# A nanobody against a Bacteroidota thioredoxin family protein

The starting design is a 118-residue nanobody that sits against a thioredoxin family protein from Bacteroidota, using all three CDRs and part of its framework. Every structure and outcome here is a computed prediction, untested by experiment.

Target: MKWIELKEAGQLEAINKASSEKAQIIFKHSTQCNISADAMDEMNKMDAEAWYLDLLAHRDISNLIAEQYQIRHQSPQVLVIKNNEVVYHESHWRIKAEVIKEASAS

Starting nanobody: QVKLEESGGGLVQAGGSLRLSCAASGSVDSIDYYGWFRQAPGKEREFVADIDVEDGRPYYADSVKGRFTIYRDNYKNTVYLQMNSLKPEDTAVYYCNAEDDEDDYEYWGQGTQVTVSS

Here is the predicted structure of the unmutated complex.
Amino acid sequence: MKWIELKEAGQLEAINKASSEKAQIIFKHSTQCNISADAMDEMNKMDAEAWYLDLLAHRDISNLIAEQYQIRHQSPQVLVIKNNEVVYHESHWRIKAEVIKEASAS
Amino acid sequence: QVKLEESGGGLVQAGGSLRLSCAASGSVDSIDYYGWFRQAPGKEREFVADIDVEDGRPYYADSVKGRFTIYRDNYKNTVYLQMNSLKPEDTAVYYCNAEDDEDDYEYWGQGTQVTVSS
């Protein structure tokens, strides 16, 4: 897994634009939460690239994601975006690498 | 500021049933998920089931699917785990869990012992 830090609101526009060519993965993570650590271990089973959102540092970006895509915030949470739309999202112990991989396929 | 109190554990024969309860108190309005985990002696804690507070949809570990049912009573702030067709392998301390996704906090109860005899 290759993690790219999502730390500026302007990156959401870049993510949406890139999603027209290649599925984009956003992962919301909190270092205060064991569930987030387990979810990150599951994500690390993939050979893929994903955006890492530190929820403790960037709550504002998390709020923008929830508003922009109309998907309730959850922690941890994964979102898969194609053509400016979330085609898959999941949270907590329900996050599975194989399902994310399938949702990311063109 | 959320307290979880489990009850309903005990000794039961294989094939029997138990219902676990988890009473939640305190700042419960912010809780997004309730779950059940279990831990047998000498083993790692294992996910059993959870329930999404908003849409009420349950999720189960494969080992309990079809035998266990998680559900909640919004009025009482109580989460239940109905355990049917119990096996000796289900013997463990069962822990209630709650997560507040807005504040990224998780809460745990003290656990209730379930013992399934052959």
């Amino acid at each position: 897994m290759k993690w790219i830090e999502l730390k500026e609101a302007g990156q959401l526009e870049a993510i949406n634009k890139a999603s027209s060519e290649k599925a984009q993965i956003i992962f919301k993570h909190s270092t205060q939460c064991n569930i987030s650590a387990d979810a990150m271990d599951e994500m690390n089973k993939m050979d893929a690239e994903a955006w890492y959102l530190d929820l403790l540092a960037h709550r504002d970006i998390s709020n923008l994601i929830a508003e922009q895509y109309q998907i309730r915030h959850q922690s941890p949470q994964v979102l898969v975006i194609k053509n400016n739309e979330v085609v898959y999202h999941e949270s907590h112990w329900r996050i599975k690498a194989e399902v994310i991989k399938e949702a990311s396929a063109s | 500021q959320v307290k979880l109190e489990e009850s309903g554990g005990g000794l039961v024969q294989a094939g029997g049933s138990l219902r676990l309860s988890c009473a939640a108190s305190g700042s419960v309005d912010s809780i997004d998920y309730y779950g059940w985990f279990r831990q047998a002696p000498g083993k790692e804690r294992e996910f059993v089931a959870d329930i999404d507070v908003e849409d009420g949809r349950p999720y189960y570990a494969d080992s309990v699917k079809g035998r266990f049912t998680i559900y909640r009573d919004n009025y009482k702030n109580t989460v239940y785990l109905q355990m049917n067709s119990l096996k000796p392998e289900d013997t463990a301390v069962y822990y209630c869990n709650a997560e507040d996704d807005e504040d990224d906090y998780e809460y745990w109860g003290q656990g209730t012992q379930v013992t399934v005899s052959s």

Numbering is sequential along each chain, with no antibody scheme applied. The binder's framework residues Phe37 and Phe47 rest on the target's Trp93, and CDR1 lies against its His92. CDR2 forms salt bridges with the target's Arg72 and Arg94, while CDR3 stretches across its Asn34, Ile35, Arg59 and Ser75. Swaps are always in the binder, and each mutant is compared with the template, the best design so far.

## Y59R

The binder's Tyr59, in CDR2, leans on the target's Arg94. With arginine there, the mutant ranks worse and cannot be placed reliably. Repulsion from the target's Arg94 and nearby Lys96 is the likely cause, and the swap is dropped.

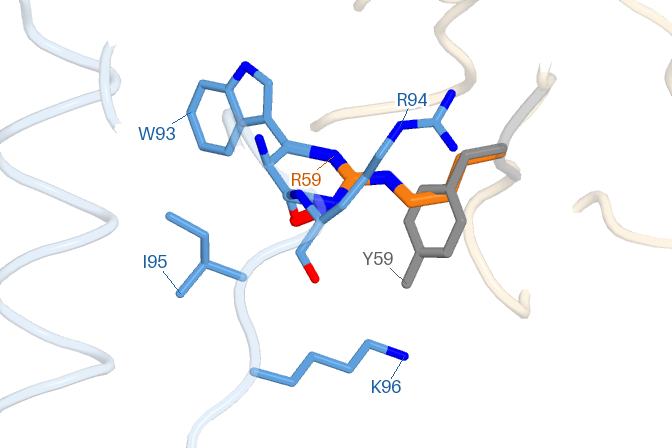
Y59R, with the old side chain in gray, the new one in orange, and target Trp93, Arg94 and Lys96 in blue. These views use one predicted model apiece and draw its polar contacts as dashes; the discussion ignores those that don't recur across predictions.

## E99P

Glu99 in CDR3 lies against the target's Ile35 and His92. Proline leaves the ranking about level and is not kept. It preserves both contacts, suggesting that this position needs no charge, although the binder's Tyr33 loses its hydrogen bonds.

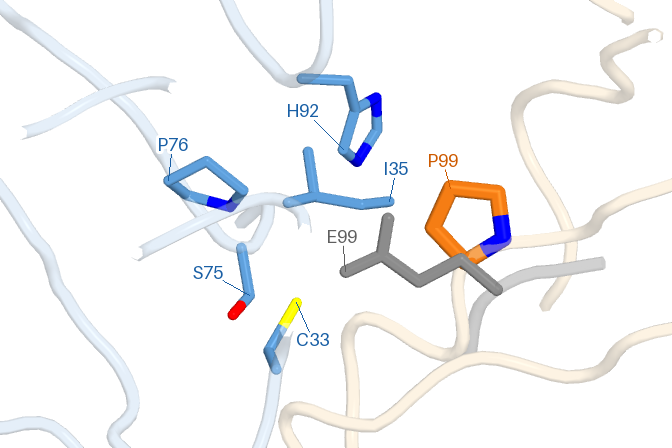
E99P beside target Cys33, Ile35 and His92.

## D50L + E54D + Y105R

The binder's Asp50 and Glu54 pair with the target's Arg94 and Arg72, respectively, and Tyr105 grazes its Gln32. The calculation disfavors this mutant and finds no dependable pose. Losing the Asp50 salt bridge could be responsible, but the swaps cannot be separated. The template stands.

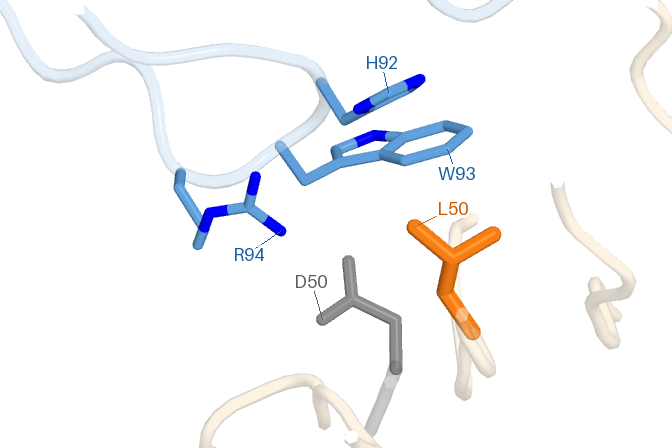
D50L beside target His92, Trp93 and Arg94.

## D50R + E99D + D104Y

Alongside Asp50 and Glu99, this mutant changes Asp104, which contacts the target's Ser30 and Leu55, hydrogen-bonds to Ser75 and pairs with Arg59. It ranks lower, with an uncertain pose, and is discarded. Removing acids that face target arginines is plausibly costly, especially when one becomes an arginine itself.

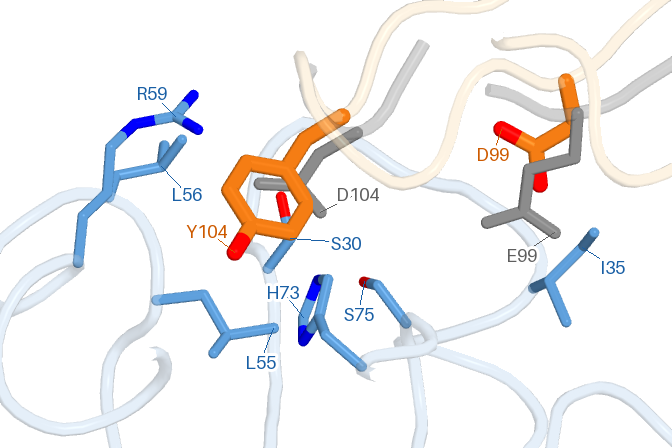
D104Y and E99D among target Ile35, Leu55, Arg59 and Ser75.

## Y59D

Here an acid replaces the binder's tyrosine beside target Arg94. The ranking is essentially unchanged, so the template stays. Asp59 only brushes the target's Trp93 and Arg94, and CDR1 rearranges its contacts. The ring seems dispensable, which points to charge as the trouble with Y59R.

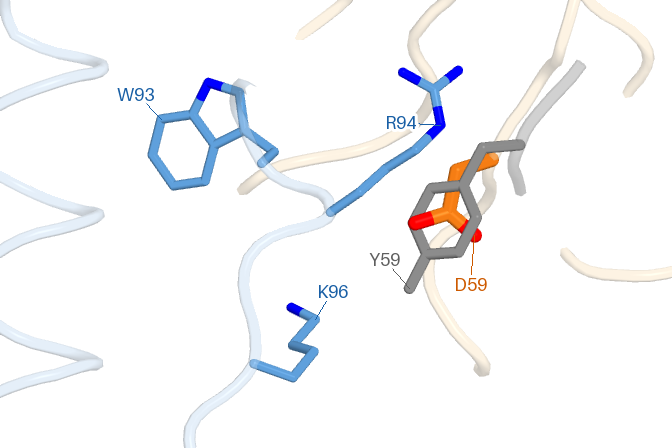
Y59D near target Trp93, Arg94 and Lys96.

## E54F

The binder's Glu54 both lies along the target's Arg72 and forms a salt bridge with it. Phenylalanine ranks about the same and is not adopted. Its ring still covers the arginine, so packing apparently can stand in for the ion pair.

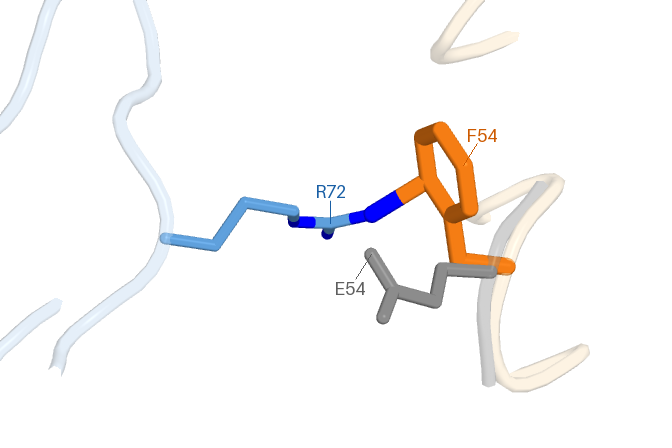
E54F against target Arg72.

## Y59W

Tryptophan puts a larger ring where the binder's Tyr59 meets target Arg94. The calculation has no real preference, and tyrosine stays. Trp59 makes the same contact, with no evident use for its extra surface.

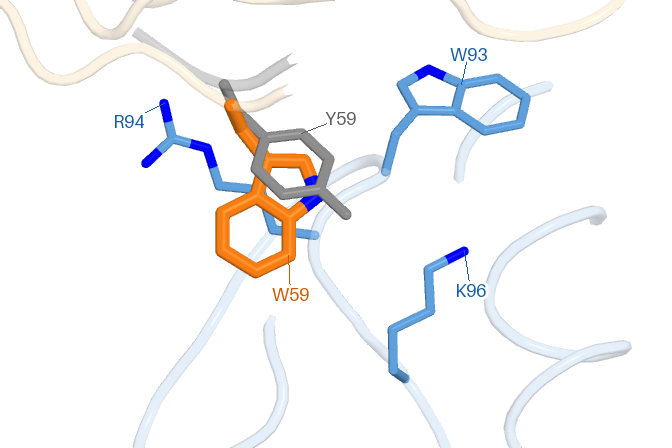
Y59W near target Trp93, Arg94 and Lys96.

## Y33R + E102N + Y105L

The binder's Tyr33 rests on the target's His92 and hydrogen-bonds to Gln74 and Ser91. Glu102 and Tyr105 just reach the target's Arg59 and Gln32, respectively. The mutant ties with the template and is set aside. Arg33 bonds to the target's Ser91 and His92 but brings positive charge close to Arg94, effects that may cancel. Asn102 makes a backbone hydrogen bond to target Arg59, and Leu105 has no lasting contact.

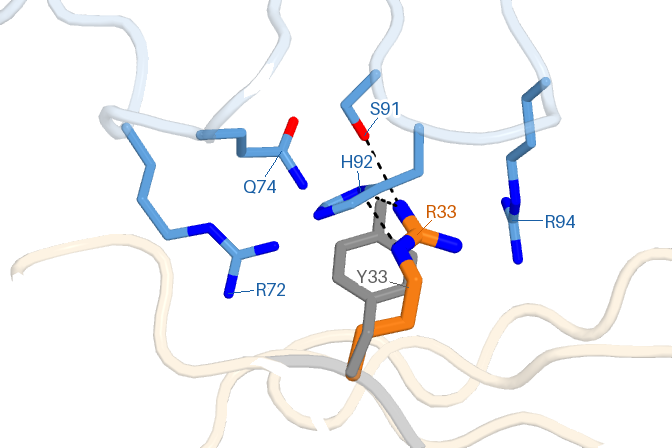
Y33R among target Gln74, Ser91, His92 and Arg94.

## D32L

Asp32 in CDR1 has no persistent contact with the target. Leucine is nevertheless predicted to bind more weakly, with no well-defined pose, and is rejected. The contacts do not explain this, though a change in loop shape might.

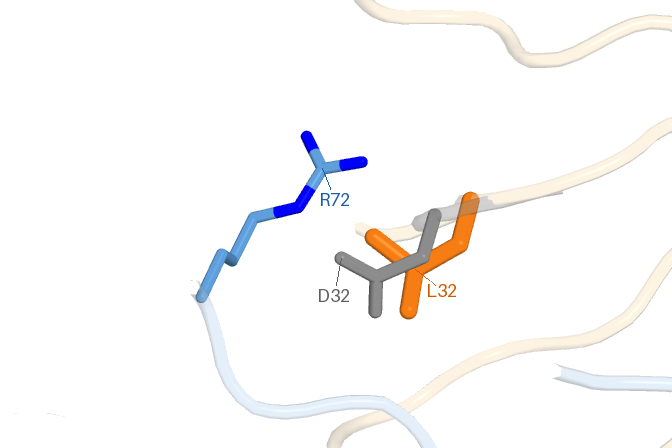
D32L near target Arg72.

## Y33F + D50L + P58A

These swaps remove the binder's Tyr33 hydroxyl, the Asp50 acid facing target Arg94, and Pro58, which skims that arginine. The mutant ranks worse and docks unreliably, leaving the template in place. Every mutant lacking Asp50 has fared poorly, which suggests its salt bridge matters, though it is never changed alone.

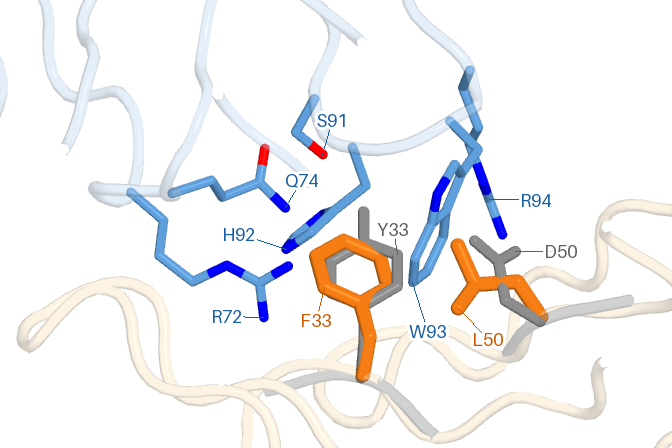
Y33F and D50L, laid onto the template's pose, near target Gln74, Ser91, His92 and Arg94.

## Y33L + E102P + D104E

The binder's Tyr33 lies on target His92, while Glu102 grazes target Arg59 and Asp104 pairs with it. Changing all three makes little difference to the ranking, and none is retained. Leu33 still touches the histidine, so the tyrosine's hydrogen bonds look expendable. Pro102 bonds to target Arg59 through its backbone. Glu104 keeps the links to target Arg59 and Ser75, perhaps explaining why it is tolerated.

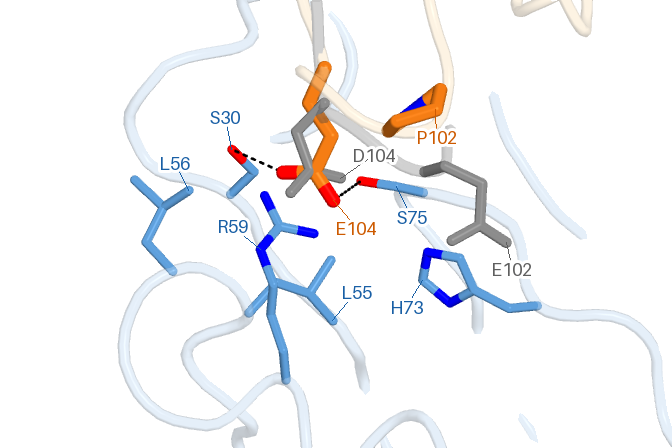
D104E and E102P near target Leu55, Arg59 and Ser75.

## E54I + D101Y + D103R

The binder's Glu54 pairs with target Arg72, and Asp103 brushes target Gln32. Asp101 lies against the target's Gln74 and Ser75 and hydrogen-bonds to His73, Ser75 and His92. This mutant ranks better and becomes the template. Ile54 stays against target Arg72, Tyr101 trades the old contacts for a backbone hydrogen bond to target Arg59, and Arg103 remains peripheral. Shedding acids from very acidic loops may help, but the contacts offer no clear explanation and no single swap can take the credit.

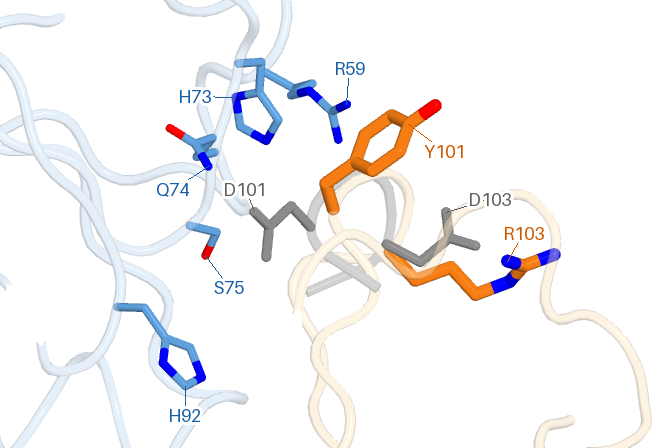
D101Y and D103R near target Arg59, His73, Gln74, Ser75 and His92.

## E106D

In the new template, Glu106 touches the target's Cys33 and hydrogen-bonds to the side chain and backbone of Asn34. Aspartate is predicted to stabilize the complex and is carried forward. It keeps these interactions and adds a hydrogen bond to the backbone of target Ile35. The shorter side chain probably holds its carboxylate better against the start of this helix, where exposed backbone amides welcome negative charge.

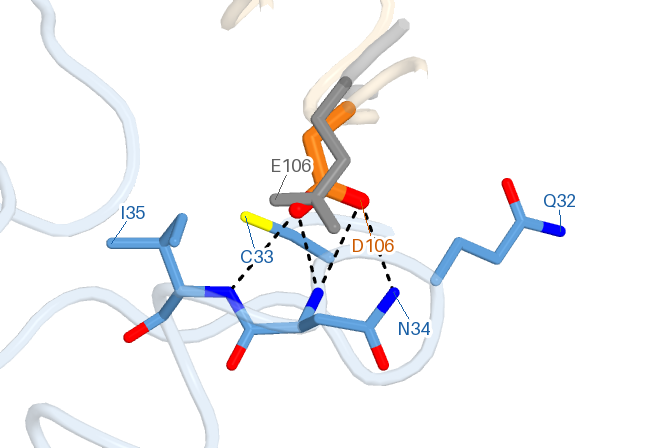
E106D beside target Cys33, Asn34 and Ile35.

## E99I

The binder's Glu99 now sits among the target's Ile35, Ser75 and His92. Isoleucine is favored by the calculation and joins the template. It contacts the target's Cys33, Ile35 and His92. A branched hydrocarbon probably suits this partly nonpolar hollow better than a carboxylate, and may fill it better than proline.

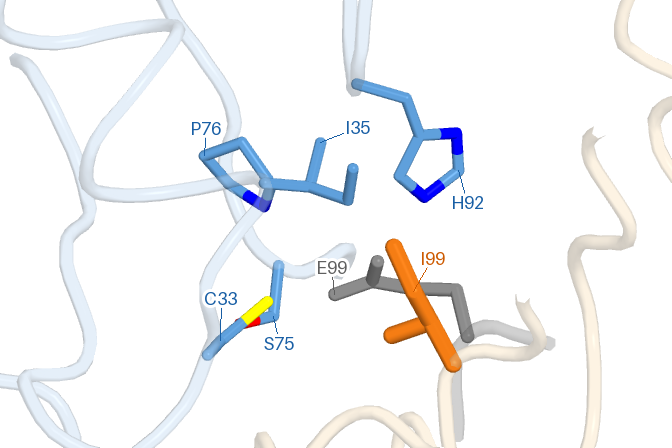
E99I among target Cys33, Ile35, Ser75 and His92.

## Y33F + I99W + R103K

The binder's Tyr33 now touches only target His92, Ile99 occupies the hollow, and Arg103 skims the target's Gln32 and Leu56. The mutant ranks far lower and is abandoned. Phe33 adds contact with target Arg94, and Lys103 stays marginal. Trp99 reaches the target's Ser75 but leaves Ile35, as do the binder's Phe37 and Asn97, while Asp106 loses its bond to the backbone of target Asn34. The indole may be too bulky, although the other swaps could contribute.

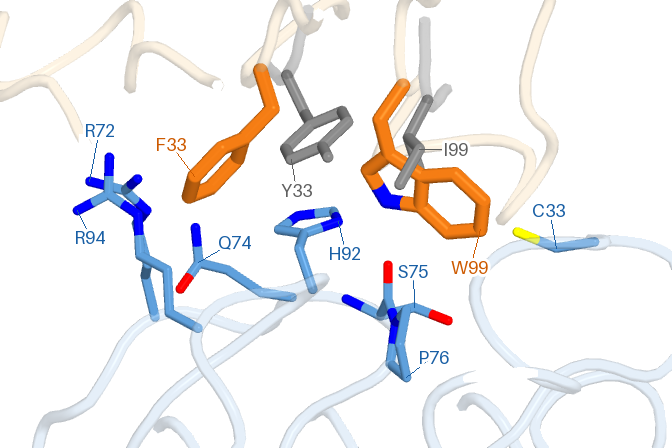
I99W and Y33F among target Cys33, Ser75, His92 and Arg94.

## S30G + D32G + Y33D

In CDR1, Ser30 has no stable contact, Asp32 lightly touches the target's Arg72 to Gln74 and His92, and Tyr33 rests on that histidine. The mutant is predicted to bind more tightly and becomes the template. Asp33 hydrogen-bonds to target His92, which the binder's Phe37, Phe47 and Asp50 now also contact. Ile99 gives up the histidine, and Tyr101 and Asp106 lose their bonds to target Arg59 and Ile35, respectively. Neither glycine holds a contact. A smaller, more flexible CDR1 may let the histidine settle against the framework, but the gain belongs to the set.

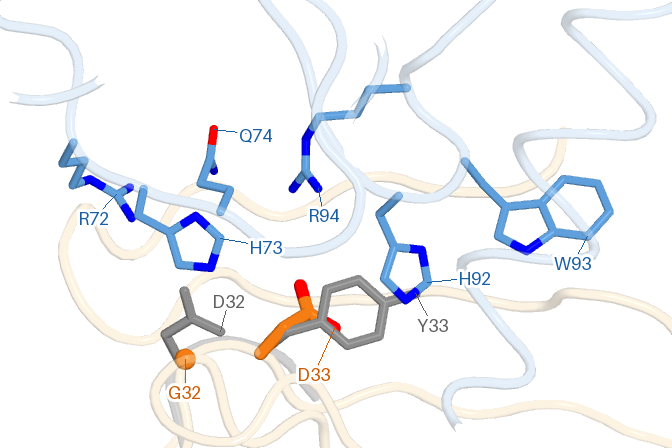
Y33D and D32G near target Arg72, Gln74, His92 and Arg94.

## The final design

The best design overall carries S30G + D32G + Y33D + E54I + E99I + D101Y + D103R + E106D. It ranks far better than the start, and its interface is predicted with confidence.

Final nanobody: QVKLEESGGGLVQAGGSLRLSCAASGSVDGIGDYGWFRQAPGKEREFVADIDVIDGRPYYADSVKGRFTIYRDNYKNTVYLQMNSLKPEDTAVYYCNAIDYERDYDYWGQGTQVTVSS

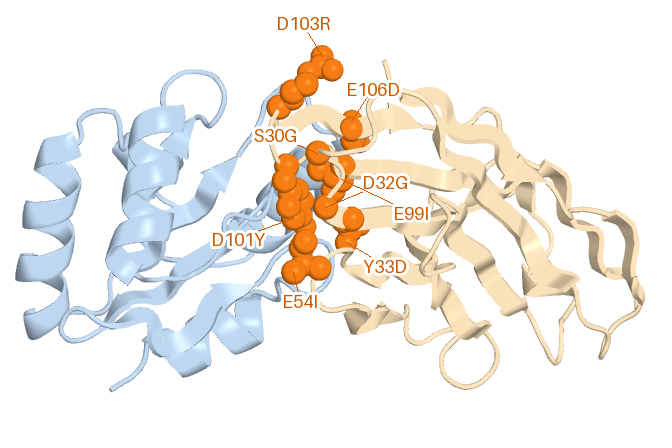
The final complex, with the target pale blue, the binder pale orange and side chains that differ from the start as orange spheres.

## What this target wants

The predictions favor a nonpolar center ringed by well-placed acids. The binder's Phe37 and Phe47 cover the target's His92 and Trp93, while Ile99 meets its Cys33 and Ile35. Isoleucine at 99 and aspartate at 106, beside target Asn34, are the best-supported choices, since each improves the ranking alone.

Acids at binder positions 50 and 104 appear worth keeping for the target's Arg94 and Arg59, and Asp52 and Asp55 pair with its Arg72. Position 54 accepts a hydrophobic side chain. Tyr101, which in the final model lies along the target's His73 to Ser75, is favored as part of a group, as is Asp33 with glycines at 30 and 32.

The calculation argues against arginine at binder position 59 and leucine at 32. With less certainty, because they appear only in combinations, it also disfavors tryptophan at 99, phenylalanine at 33 and loss of the acid at 50 or 104.